# Binder design against a helix-turn-helix protein

The target is a helix-turn-helix domain-containing protein from Microbacteriaceae.

Target sequence: MSIINPEHPASTRLLDTAEVADILHISERQVARLRQSGKLKCVRITGAAARHTPAQVEAFIAAHSNDA

Starting minibinder: GPNGPYSDETKERLASIAARRAKEEVRGASSIVEKYRIAMRITKEVLRENGYGDSPFYHEDIVEDLAEDVAARVLARLAAEKAAQ

Structure prediction before any mutation:
């Protein structure tokens, strides 16, 4: 169902590229392209691969595909 | 062009077809993530049925961008219909 607990979004672990790809039903390459274009926000951690919060994934959906 | 090789008219036509199929499932979904997943699944089905994705002339990135754009239009259509009720 929802991958995000709306009551406790900050308590959910960070998501890697593969997890976001699975959630959004897109390729990992497309996740990287969305990140590069700025459409999908990420957590910038020095020395680590880009990660995403569940809230950032939901914000992508809301900003780029209106809530139905 | 700035939206890729497909016209807005083409995207809206595909979104009309996909939205009609997705309406009941999307309205039954409890979260925006689930609604998005339904819209993407049905959009990809509609694209495949209409010949998108098996052309030697299309790059995978272009087809996946089309799917995302059409799926976004699907959700926008359904949200607008709900708001008008």

Every structure and binding outcome here is computed, not measured.

## Trial 1

How do V33S and D65I affect the starting binder?

Prediction: It probably binds far worse. Binder V33 rests against target I3 and I61, while binder D65 hydrogen-bonds to target Q30 and forms a salt bridge with R33. Serine offers less nonpolar surface and isoleucine has no charge, so either could be responsible. The start remains the working design.

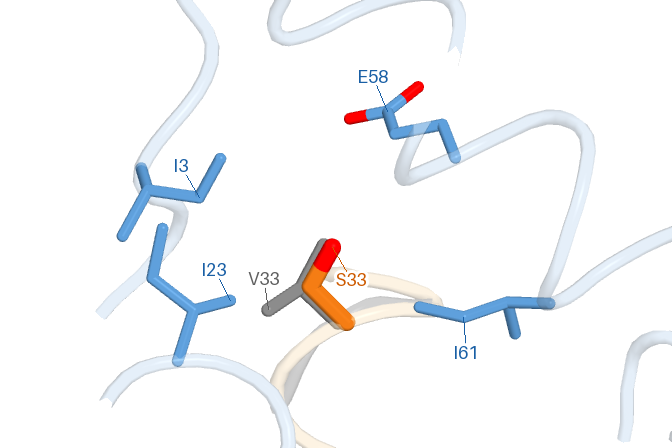
V33S overlaid on the earlier pose, with the old side chain gray, the new one orange, and target I3, I23, E58 and I61 blue. Only one of the repeated predictions is pictured each time, with dashes for its possible hydrogen bonds; the text counts only contacts that most of the models share.

## Trial 2

Does the variant with A29V, I32D and D65E bind more tightly than the working design?

Prediction: No, binding is much weaker. I32D puts a negative charge where isoleucine meets target E58 and I61, plausibly repelling E58. D65E keeps its charge but lengthens its reach, and A29V alters a loop residue without steady target contact. Their effects cannot be separated.

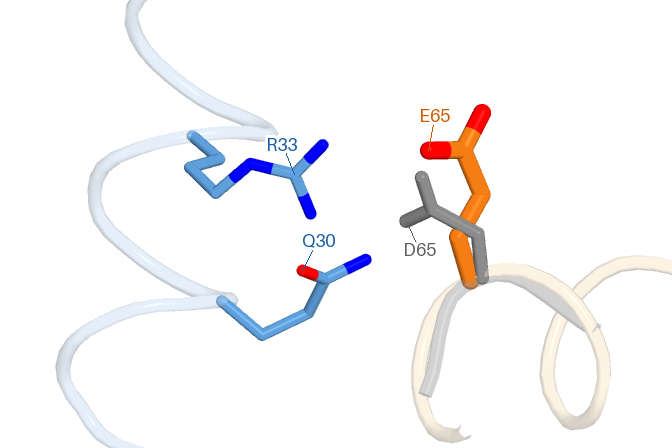
D65E overlaid on the earlier pose, with target Q30 and R33.

## Trial 3

Do Y36F and A76I improve binding?

Prediction: No, it drops sharply. Binder Y36 sits against target L24, F60 and I61, while binder A76 grazes target S65 and N66. The missing hydroxyl or the bulkier isoleucine might disturb the fit, but no reliable bound arrangement emerges to show which.

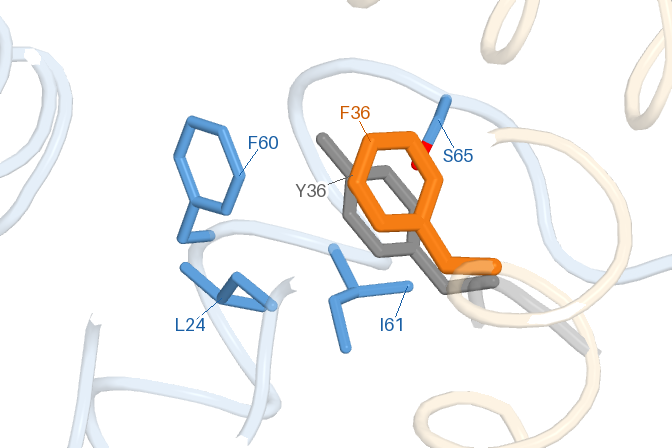
Y36F overlaid on the earlier pose, with target L24, F60 and I61.

## Trial 4

How does the variant with E34D and E64Q compare with the working design?

Prediction: It probably falls far short. Binder E64 lies against target I26, S27 and Q30 and hydrogen-bonds to S27, including its backbone. Neutral glutamine may accept those bonds less well. Binder E34 only brushes target M1, though shortening it could also matter.

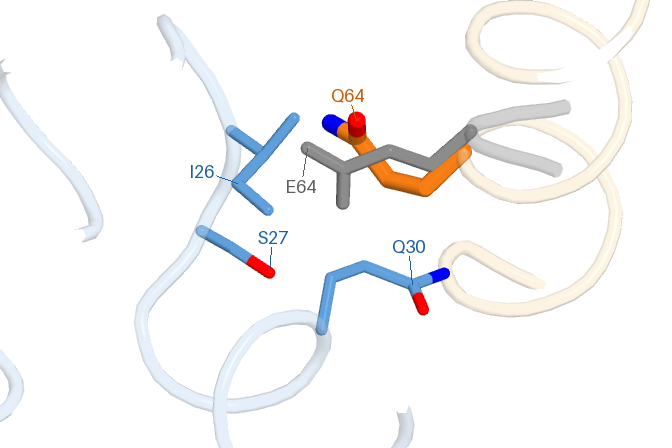
E64Q with target I26, S27 and Q30.

## Trial 5

With E34L, K44E and A79N, does the binder hold the target more tightly?

Prediction: No, far more weakly. Binder K44 donates a hydrogen bond to the backbone of target H25, which glutamate cannot do. That is a plausible cause, since binder E34 and A79 have little or no steady target contact.

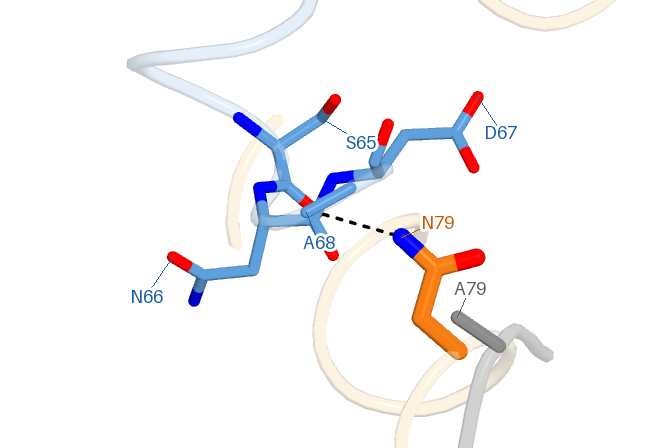
A79N with target S65, N66 and D67.

## Trial 6

Do E34L and D65V make a better binder?

Prediction: No, it binds much worse. Valine cannot reproduce the polar bonds from binder D65 to target Q30 and R33. This echoes the earlier losses involving D65, although E34L, at the edge of the interface, may contribute.

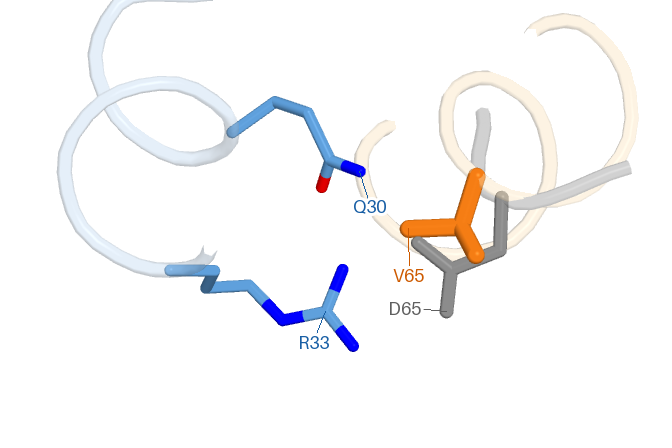
D65V overlaid on the earlier pose, with target Q30 and R33.

## Trial 7

What do R37K and E68D do to binding?

Prediction: They probably weaken it greatly. Binder R37 hydrogen-bonds to target H25 and the backbones of D22 and I23, while binder E68 reaches target Q30 and L34. Both charges survive, suggesting that geometry matters: lysine lacks arginine's branched head, and aspartate is shorter than glutamate.

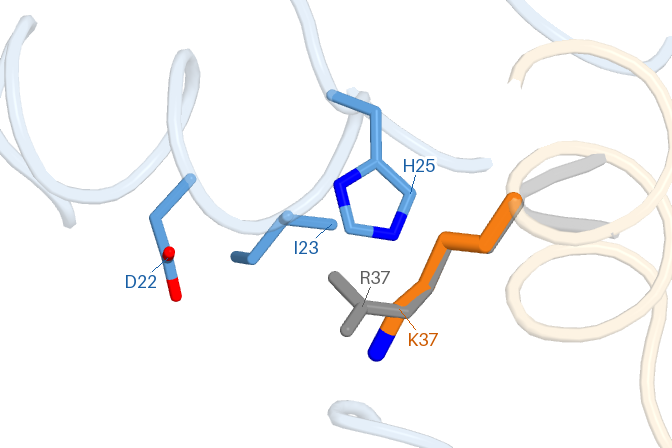
R37K overlaid on the earlier pose, with target D22, I23 and H25.

## Trial 8

Is binding tighter with V33S and Y36F?

Prediction: No, it is much weaker. Both residues lie on binder helix 2 and together cover target I3, L24, F60 and I61. Serine may suit this oily surface poorly, but the lost tyrosine hydroxyl could also count.

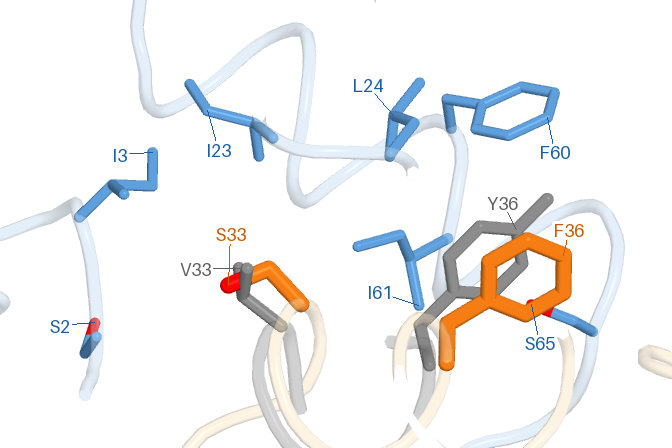
V33S and Y36F overlaid on the earlier pose, with target I3, L24, F60 and I61.

## Trial 9

Do I32D and Y58F help binding?

Prediction: No, it falls steeply. Binder Y58 is a loop residue with no lasting target contact. Suspicion again falls on I32D, which trades nonpolar packing against target E58 and I61 for a negative charge.

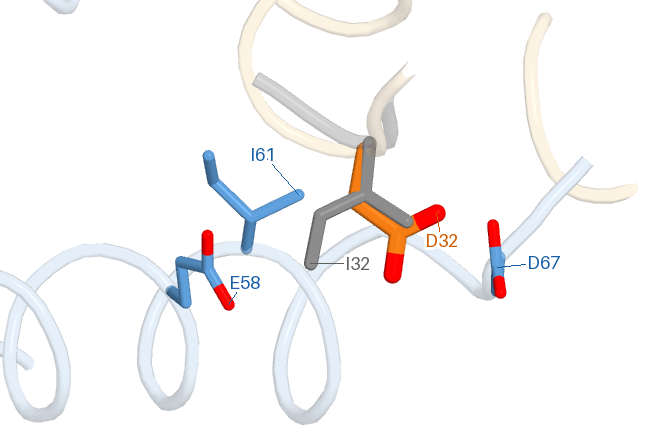
I32D overlaid on the earlier pose, with target E58 and I61.

## Trial 10

How does the variant with M40R, A72L and A79K fare against the working design?

Prediction: It probably outperforms it by a wide margin. Two glancing contacts become fuller ones: binder R40 lies against target I26, and binder L72 against target F60 and H64. Binder K79 adds a hydrogen bond to target N66, where alanine has no steady partner. Longer side chains appear to close gaps, though none earns the credit alone.

Elsewhere, binder V33 shifts from target I61 to I23, binder A76 meets target S65, and binder R37 loses its bond to target D22 and its packing against I23. All three changes enter the working design.

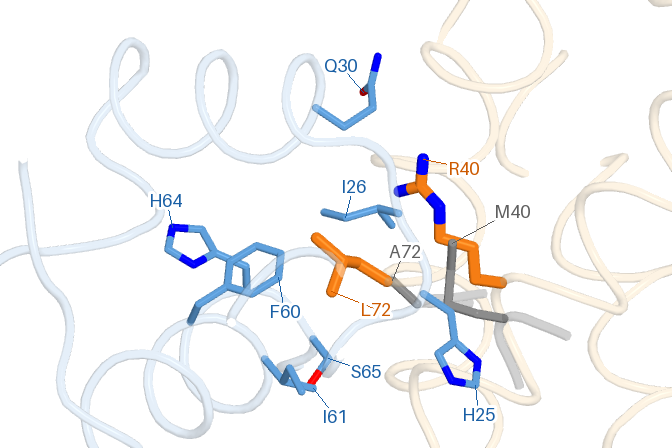
A72L and M40R with target I26, F60 and H64.

## Trial 11

Does the variant with E68T and K79A bind more tightly?

Prediction: No, binding is far weaker. In the working design, binder E68 forms salt bridges with target R33 and K39 and touches L34; threonine instead just rests against target F60. K79A gives up the hydrogen bond to target N66. Either polar loss could explain the drop.

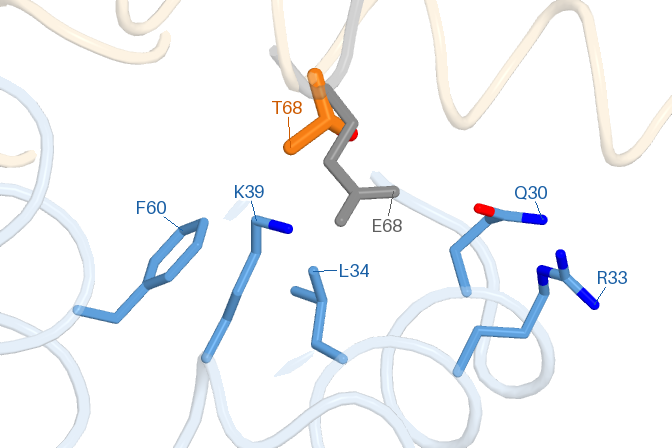
E68T with target R33, L34, K39 and F60.

## Trial 12

Does binding improve with E68I and L75H?

Prediction: No, it gets much worse. Isoleucine cannot pair with the positive charges of target R33 and K39, and histidine replaces a leucine that fits against target S65. The variant cannot be placed reliably, so its new contacts are unknown.

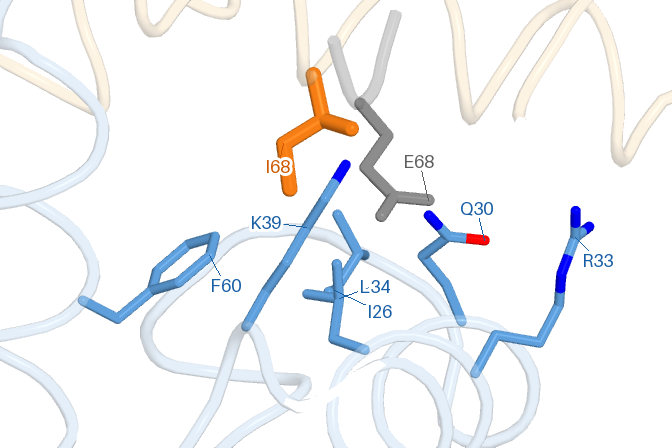
E68I with target R33, L34 and K39.

## Trial 13

How do K11M and R27N affect the working design?

Prediction: They probably improve it. Both positions lie on binder helix 1, without steady target contact before or after. Binder E68 gains packing against target F60, but the contacts do not explain how these changes help. Both are carried forward.

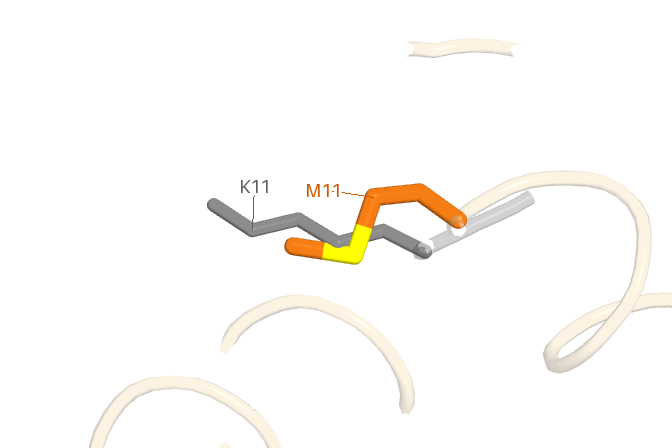
K11M, with no target residue near enough to draw.

## Trial 14

Do D61P, K79R and A80L give tighter binding?

Prediction: No, it is much weaker. Proline removes the salt bridges from binder D61 to target R29 and R33, and may distort helix 3. K79R alters the partner of target N66, and A80L adds bulk near target D67, so the cause is uncertain.

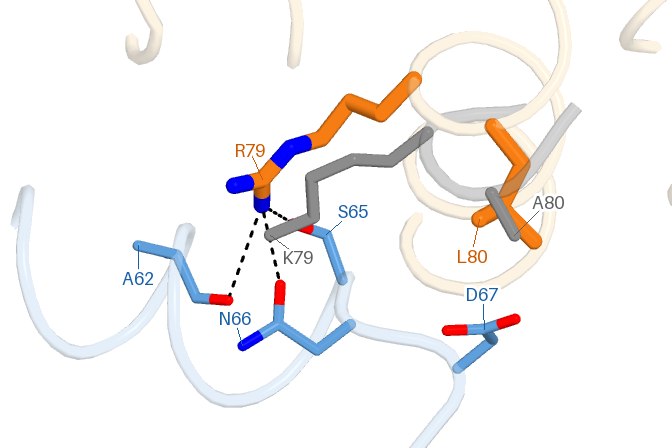
K79R and A80L with target S65, N66 and D67.

## Trial 15

Is the binder better with Y36L, D61Y and K79L?

Prediction: No, it binds far worse. The changes remove the ring against target L24, F60 and I61, the charge facing target R29 and R33, and the hydrogen-bond donor for target N66. Any of these losses could matter.

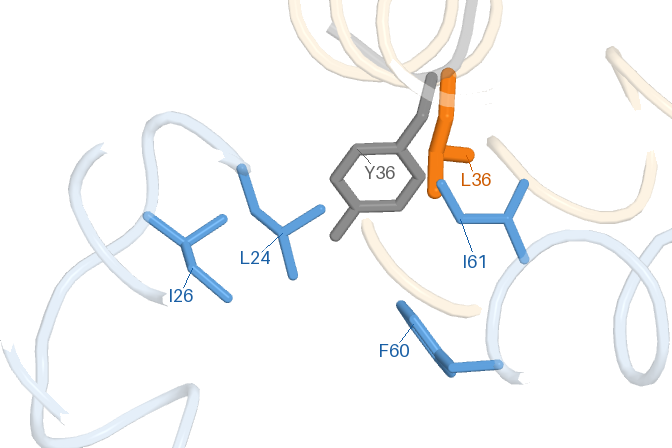
Y36L overlaid on the earlier pose, with target L24, F60 and I61.

## Trial 16

How does the variant with G28A and Y36F compare with the working design?

Prediction: It probably underperforms. Binder F36 keeps target L24 and I61 but loses F60, and binder D61 loses target R33. New hydrogen bonds, from binder R40 to target H25 and from binder E64 and E68 to target Q30, apparently do not compensate. Binder position 28 has no steady target contact either way, but its effect is not isolated.

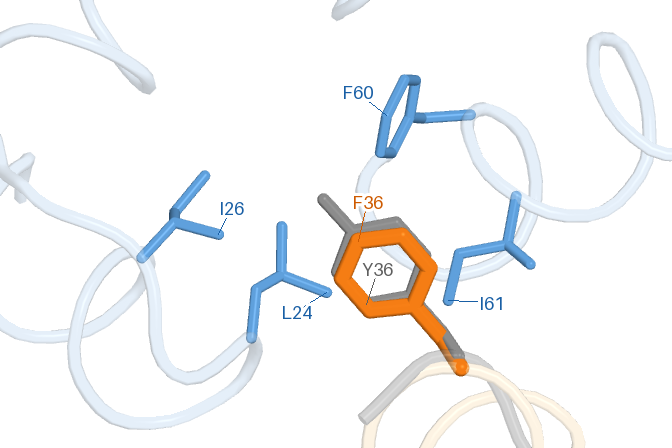
Y36F with target L24, I26, F60 and I61.

## What does this target want from a binder?

The best design carries M40R, A72L, A79K, K11M and R27N, and is predicted to bind far better than the start, with a confidently modelled interface.

Final sequence: GPNGPYSDETMERLASIAARRAKEEVNGASSIVEKYRIARRITKEVLRENGYGDSPFYHEDIVEDLAEDVALRVLARLKAEKAAQ

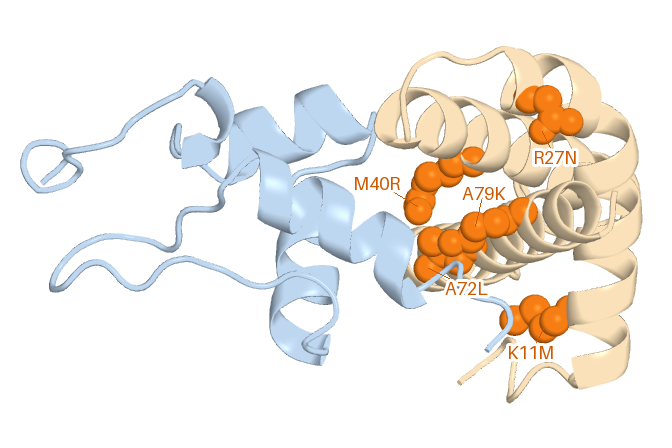
The final complex, with the target pale blue, the binder pale orange and the changed side chains as orange spheres.

On binder helix 2, the predictions favor nonpolar I32 and V33 and a tyrosine at 36, covering target I23, L24, F60 and I61. Arginines at 37 and 40 reach the target's I23 backbone and its H25–I26 loop.

On helix 3, they favor acidic D61, D65 and E68 along the target helix bearing R29, Q30, R33 and L34. Further on, binder L72, L75 and A76 supply nonpolar packing against target H64 to N66, and binder K79 donates a hydrogen bond to N66.

The predictions disfavor variants that put polar residues at binder positions 32 or 33, remove helix 3's interface acids (including E64), or reverse the charge at 44. Even variants with the conservative Y36F, R37K or E68D fare worse. Because every trial combines changes, each single-position preference remains an inference.